Mutations in a minibinder against a bacterial DUF309 domain-containing protein

Target, DUF309 domain-containing protein: MEHPEPPRYTDRPFPAYRFLPFQDDPERPHPRNDPAGHSYQEKDEHLPPFVADAWRECGPYLYGVDLFNYGYWWEAHEAFEAVWMVAGQKATRQGRFLQGLIQLAAAQLKRVMGAQRGAEFLTGAGCEKLSEVDGVYLGIDVAALVGDAKLCFAEDCGEFPSIELRF

Starting binder: SNLKEIIKALEILMEIVDELYEDFMEIIREEAKNGGDSDEGKKLKEAVKEVYFEVMEVLEQMLEEADKKLEQQQ

In silico complex, binder last:
Amino acid sequence: MEHPEPPRYTDRPFPAYRFLPFQDDPERPHPRNDPAGHSYQEKDEHLPPFVADAWRECGPYLYGVDLFNYGYWWEAHEAFEAVWMVAGQKATRQGRFLQGLIQLAAAQLKRVMGAQRGAEFLTGAGCEKLSEVDGVYLGIDVAALVGDAKLCFAEDCGEFPSIELRF
Amino acid sequence: SNLKEIIKALEILMEIVDELYEDFMEIIREEAKNGGDSDEGKKLKEAVKEVYFEVMEVLEQMLEEADKKLEQQQ
């Protein structure tokens, strides 16, 4: 059964592969250690402070959404984490919300690795942080995403949550 | 039972490890703001992330073993 492809919000190309940590797969080495990896010899880039009301203009945030929706969950957590580092982290609403997104990405990663208890923990923790806000935040219908994440986890049907941005 | 208490303790440990990760990342961010070496900051972030994932993997394995033992008592 095929599902429609989610929309893209950026035109940035995807990484060469979807990385899974701790798999020791020679075809998918850690991206920092392989010349074809997206983080090979990458220097730490300084992002400008994340401004919540200007989320539509934050390329790294939009790319994180694209990565999340296309199953690049390691890479999605990296993208959201980069934004989180300049969003005020746990001291701000947008920082805690971004941490929730990071945790949902990591939860899907754990699900595909067969680590159900880790996936359960991260789904719960992520949804708790996302649910600190109501309605639409950073373009995300929070109730819809939280419901989707919990349903996909609980049904164990091989489906994964997706993020739809409302501009 | 002892297994249910062990499971709860492991879940609490996962919460603590997750909070420590957030705290370490905030410390690294503050050091970068104060003129820290960006290459050293990146390496430290990667090391902290590796430790986080390794510890979480161990806790996940212990939880799965505890679940299996609890299921066998039924």

All structures and binding outcomes described here are computational predictions, not measurements.

Trial 1. The binder receives S38->L and F53->W. S38 only grazes target D44, while F53 rests against target F22 and W74. The pair is predicted to strengthen binding greatly and becomes the incumbent. L38 packs against target H46, and W53 keeps the old contacts while reaching target P21, A106, L109 and K110. The larger indole probably fills this mostly nonpolar pocket better, although L38 may share the credit.

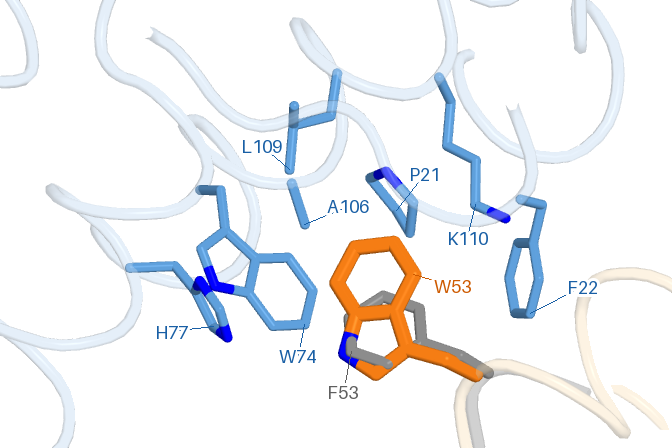
F53->W beside target P21, F22, W74, A106, L109 and K110, with the old side chain gray, the new one orange and target residues blue. Each close-up shows one of several predicted models, with close polar atoms joined by dashes; the discussion ignores those that don't recur across predictions.

Trial 2. D18->E lengthens a residue that hydrogen-bonds to target Q103 and touches F121, and E50->A removes a salt-bridge partner of target R32. The modelled interaction is essentially unchanged, so the incumbent stays. E18 adds a hydrogen bond to target Q99, while A50 makes no lasting contact. The R32 bridge may be dispensable, or its loss may be offset.

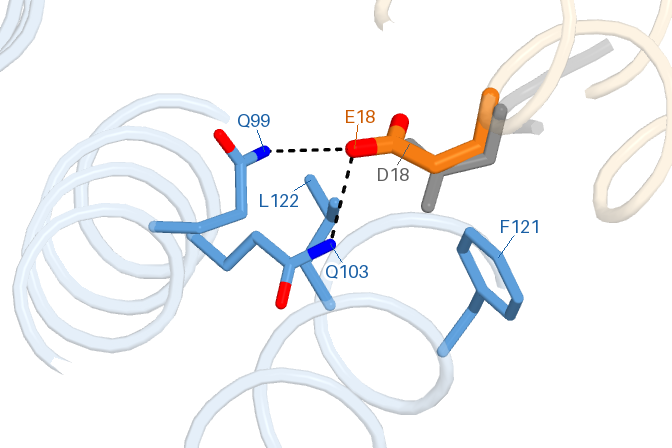
D18->E with target Q99, Q103, F121 and L122.

Trial 3. E26->Y replaces a residue lying against target Q89 and K90, and D67->A one that forms a salt bridge with target R117. Together they are predicted to destabilize the complex severely. Y26 retains only Q89, and A67 touches R117 without pairing with its charge. Removing acids beside basic target residues is a plausible cost at both sites.

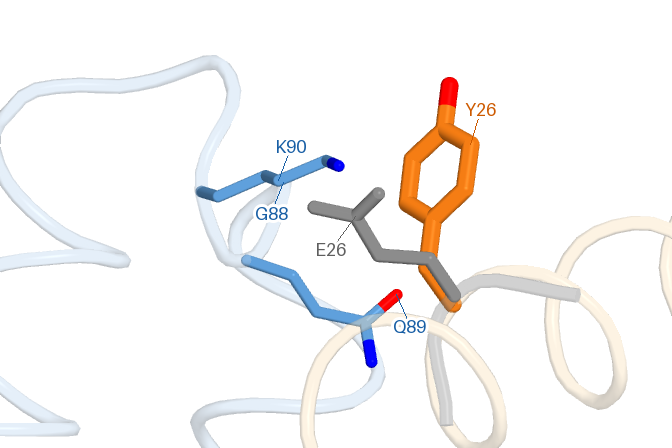
E26->Y at target G88, Q89 and K90.

Trial 4. The mutations are M14->L and Y21->E in the first helix, where M14 contacts target F121 and Y21 packs against and hydrogen-bonds to target E81. The modelled interaction gets much weaker. L14 still meets F121, but E21 places a carboxylate close to that of E81, making repulsion the likelier cause.

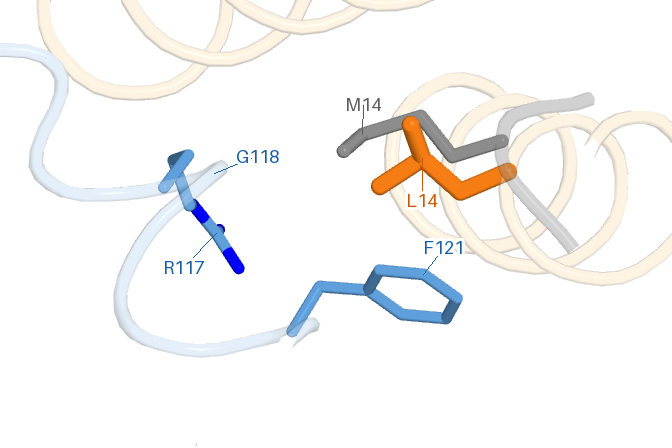
M14->L near target R117, G118 and F121.

Trial 5. E54->D shortens a side chain resting on target F22, and D67->S alters the partner of target R117. A large loss of binding strength is predicted. D54 hardly reaches F22, and S67 hydrogen-bonds to R117. As in trial 3, a neutral residue seems a poor substitute for the aspartate, though the reduced F22 contact may contribute.

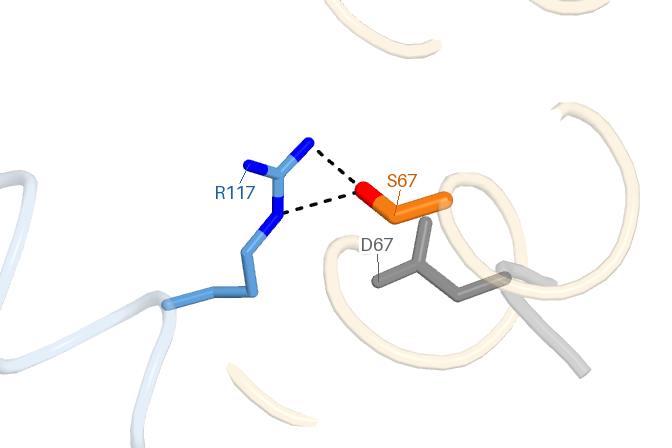
D67->S with target R117.

Trial 6. D18->M is combined with E60->D. D18 contacts target Q103 and F121, and E60 lies against target G118 and K110, forming a salt bridge with the latter. Predicted binding stays about level, and neither mutation is kept. M18 gives up the Q103 hydrogen bond but still touches F121, while D60 preserves the bridge and trades G118 for A115. Both positions appear to allow some variation.

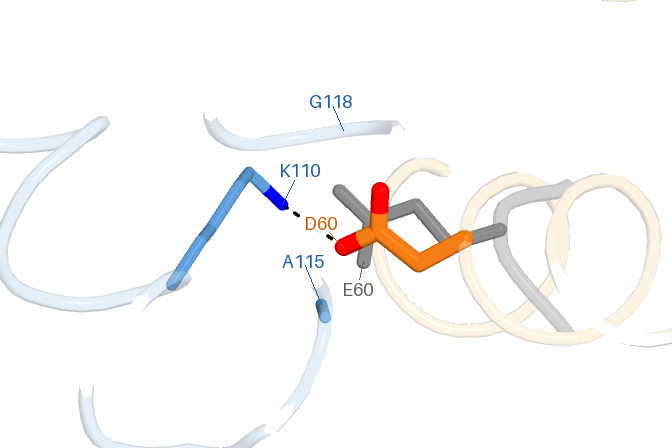
E60->D among target K110, A115 and G118.

Trial 7. L63->Q and D67->Q both face target R117, which L63 packs against and D67 pairs with by charge. The pair is predicted to weaken binding sharply. Q63 barely reaches the arginine, Q67 touches it without a salt bridge, and binder E11 loses its own bridge to it. Every neutral replacement at position 67 accompanies a large predicted loss, suggesting that the charge matters, although none is tested alone.

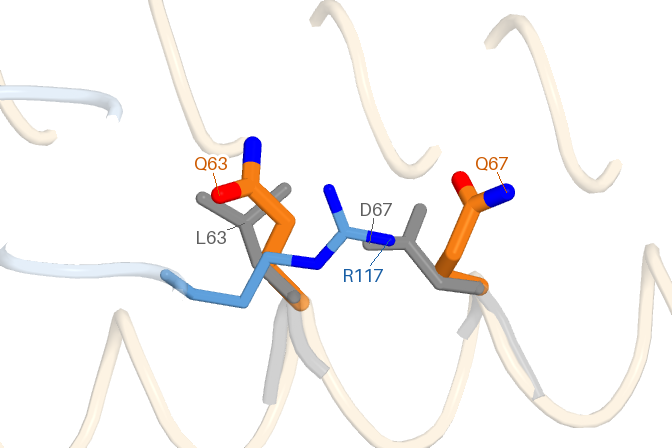
L63->Q and D67->Q around target R117, with the old binder laid onto the new pose.

Trial 8. K33->N changes a residue with no persistent target contact, and K45->N one that forms a salt bridge with target D44. These mutations are predicted to stabilize the complex, and both enter the incumbent. N33 hydrogen-bonds to the backbone of target M85, and N45 packs against the same residue. Elsewhere, binder D39 gains a hydrogen bond to target H46, while binder Y21 and R29 lose theirs to E81 and the M85 backbone. The short amides may fit around M85 well enough to outweigh these losses and the D44 bridge.

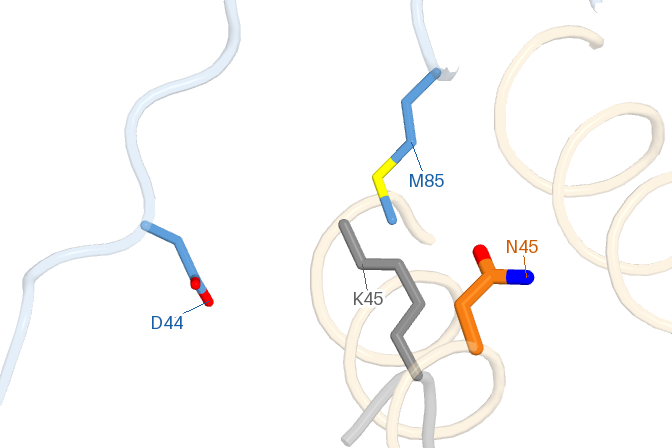
K45->N with target D44 and M85.

Trial 9. E26->D and D39->E change the lengths of acidic side chains. E26 lies on target Q89 and K90 and hydrogen-bonds to the K90 backbone, while D39 bonds to target H46 near the like-charged D44. The modelled interaction becomes far weaker. D26 exchanges the K90 hydrogen bond for a backbone-mediated one with Q89, and E39 loses H46 but stays near D44. Binder R29 and N33 also release M85, so length may matter even when charge is conserved.

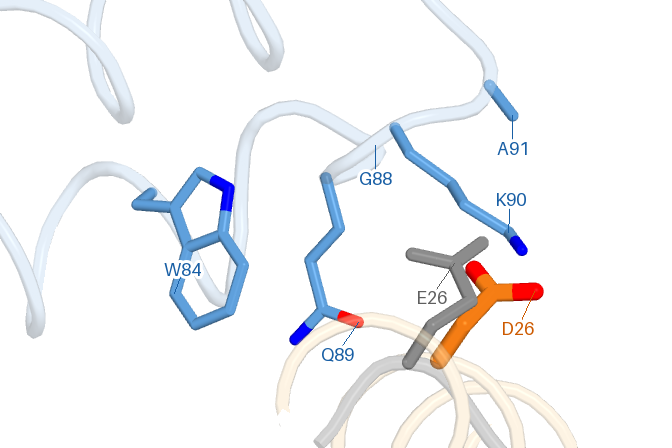
E26->D beside target W84, Q89 and K90.

Trial 10. E26->D, at the residue that holds target Q89 and K90, is now paired with E30->Q, at a position with no stable target contact. The combination is predicted to weaken binding. Q30 makes no steady contact either, D26 sits as in trial 9, and R29 and N33 again lose M85. The shared mutation points to the shorter side chain at position 26, while the larger loss in trial 9 may reflect D39->E.

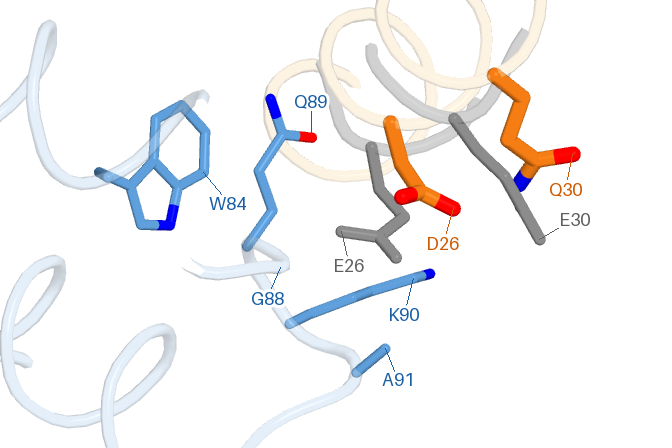
E26->D and E30->Q, shown with target W84, Q89 and K90.

Trial 11. E5->A affects a residue without lasting target contacts, and K42->R one that packs against and forms a salt bridge with target D44. The complex is predicted to be strongly destabilized. R42 keeps both interactions and A5 makes none, so the local contacts do not explain the result. Binder R29 and N33 do lose their contacts with M85, which may indicate a shifted fit.

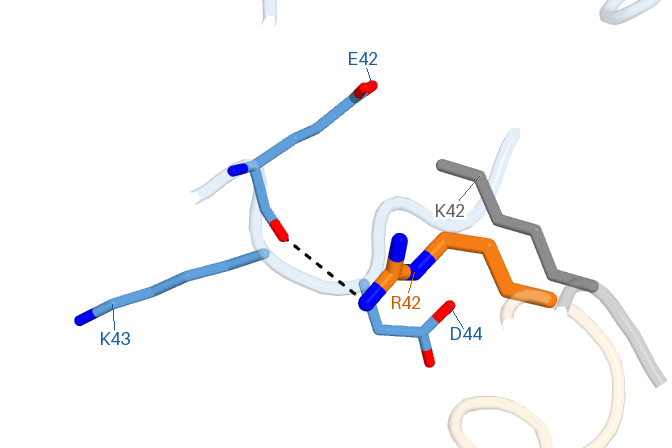
K42->R near target E42, K43 and D44.

Trial 12. E22->I and K49->F replace charged residues with nonpolar ones. E22 hydrogen-bonds to target Q103 and pairs with K129, and K49 hydrogen-bonds to target H77 and pairs with E81. No appreciable change in binding is predicted, and the incumbent is retained. I22 has no steady partner, whereas F49 lies against target W74 and H77. Aromatic packing may compensate for the lost polar interactions.

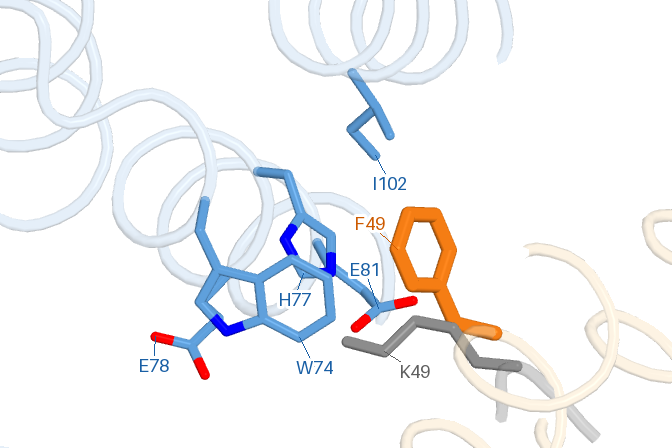
K49->F with target W74, H77, E78 and E81.

Trial 13. The binder takes D18->Y, where the aspartate touches target F121, and E22->S, where the glutamate engages target Q103 and K129. Modelled binding falls steeply. Y18 meets Q103 instead of F121, S22 contacts target W84 and hydrogen-bonds to K90, and binder N33 loses M85. Since glutamate and methionine at 18 and isoleucine at 22 appear in neutral trials, tyrosine's bulk is a reasonable suspect, though the serine cannot be excluded.

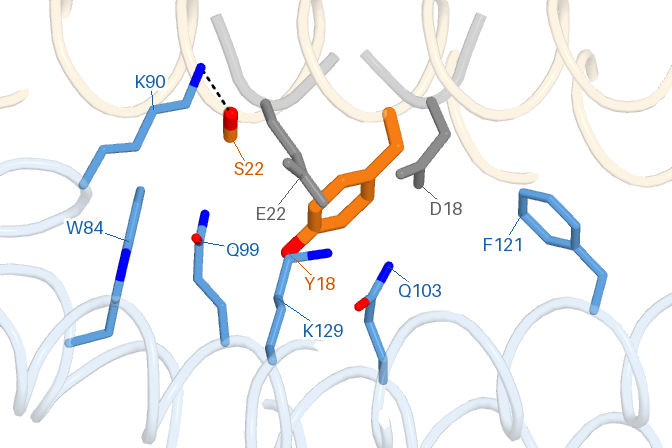
D18->Y and E22->S with target W84, K90, Q103, F121 and K129.

Trial 14. W53->Q replaces the tryptophan in the pocket lined by target P21, F22, W74, A106, L109 and K110, and E60->S replaces the glutamate that pairs with K110 and touches G118. This is predicted to weaken binding greatly. Q53 keeps only W74 and adds a hydrogen bond to target H77, while S60 merely brushes the target. Consistent with trial 1, the pocket seems to need a large ring, although the lost bridge may add to the cost.

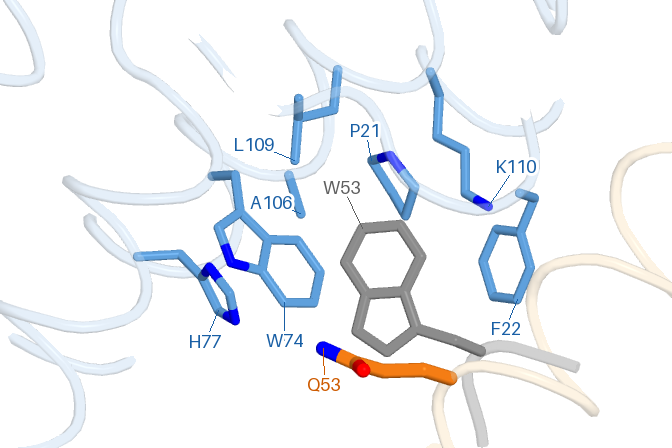
W53->Q among target P21, F22, W74, H77, A106, L109 and K110.

Trial 15. E26->I and N45->T introduce branched side chains in place of residues that contact target Q89 and K90, and target M85, respectively. The modelled interaction gets weaker. I26 preserves the packing but cannot make glutamate's hydrogen bond to the K90 backbone, and both T45 and binder N33 lose M85. Either mutation could be responsible by loosening the hold on this part of the target.

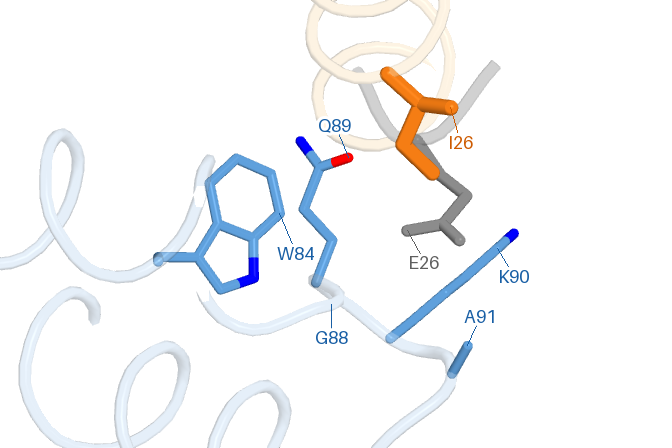
E26->I beside target G88, Q89 and K90.

Trial 16. E11->F and E50->D change the salt-bridge partners of target R117 and R32, respectively. The pair is predicted to destabilize the complex. F11 spreads over target R117, E120 and F121, and D50 keeps its bridge, while binder N33 and D39 lose their hydrogen bonds. The added packing apparently does not repay the lost charge pair and these more distant losses.

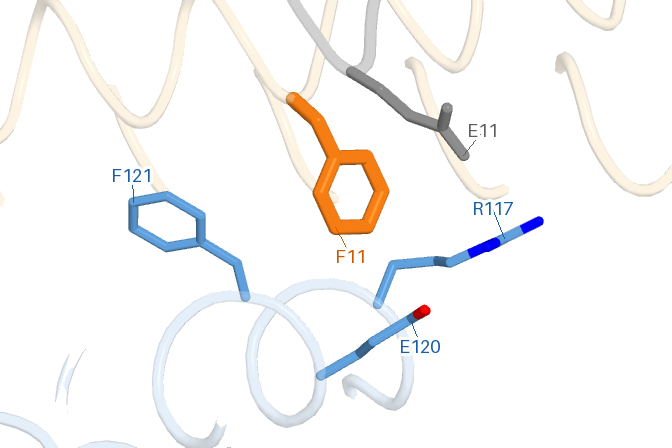
E11->F with target R117, E120 and F121.

The best design overall is the incumbent from trial 8, carrying K33->N, S38->L, K45->N and F53->W. It is predicted to bind far more strongly than the starting binder, with a confidently modelled interface.

Final binder: SNLKEIIKALEILMEIVDELYEDFMEIIREEANNGGDLDEGKKLNEAVKEVYWEVMEVLEQMLEEADKKLEQQQ

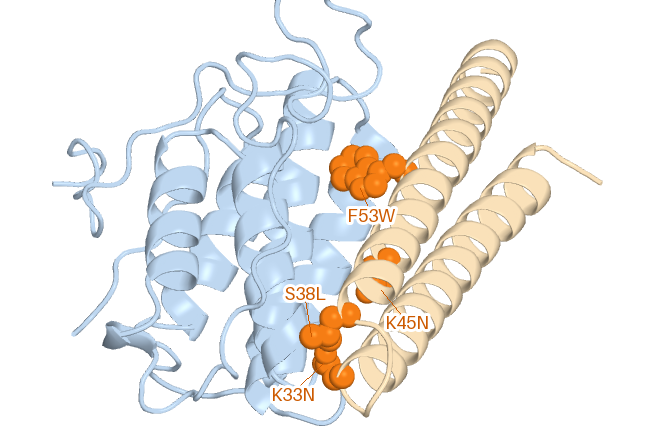
The final complex, with the target pale blue, the binder pale orange and side chains that differ from the start as orange spheres.

The predictions favor a large aromatic at binder position 53, filling the pocket around target F22, W74 and L109, together with leucine at 38 against target H46. They favor acids at 67 and probably 11, with L63 packing alongside, around target R117. Glutamate at 26 suits target Q89 and K90, and asparagines at 33 and 45 suit target M85. Binder M14, E15, D18 and M56 cover target F121. There appears to be latitude for glutamate or methionine at 18, alanine at 50, aspartate at 60, and isoleucine at 22 paired with phenylalanine at 49.

The predictions disfavor an acid at 21 beside target E81, a neutral residue at 67, a smaller polar residue at 53, and every replacement tried at 26. Even mutations that conserve charge merit caution when they disturb the contacts with target M85. Because all mutations are made in pairs, these preferences for individual positions remain inferences.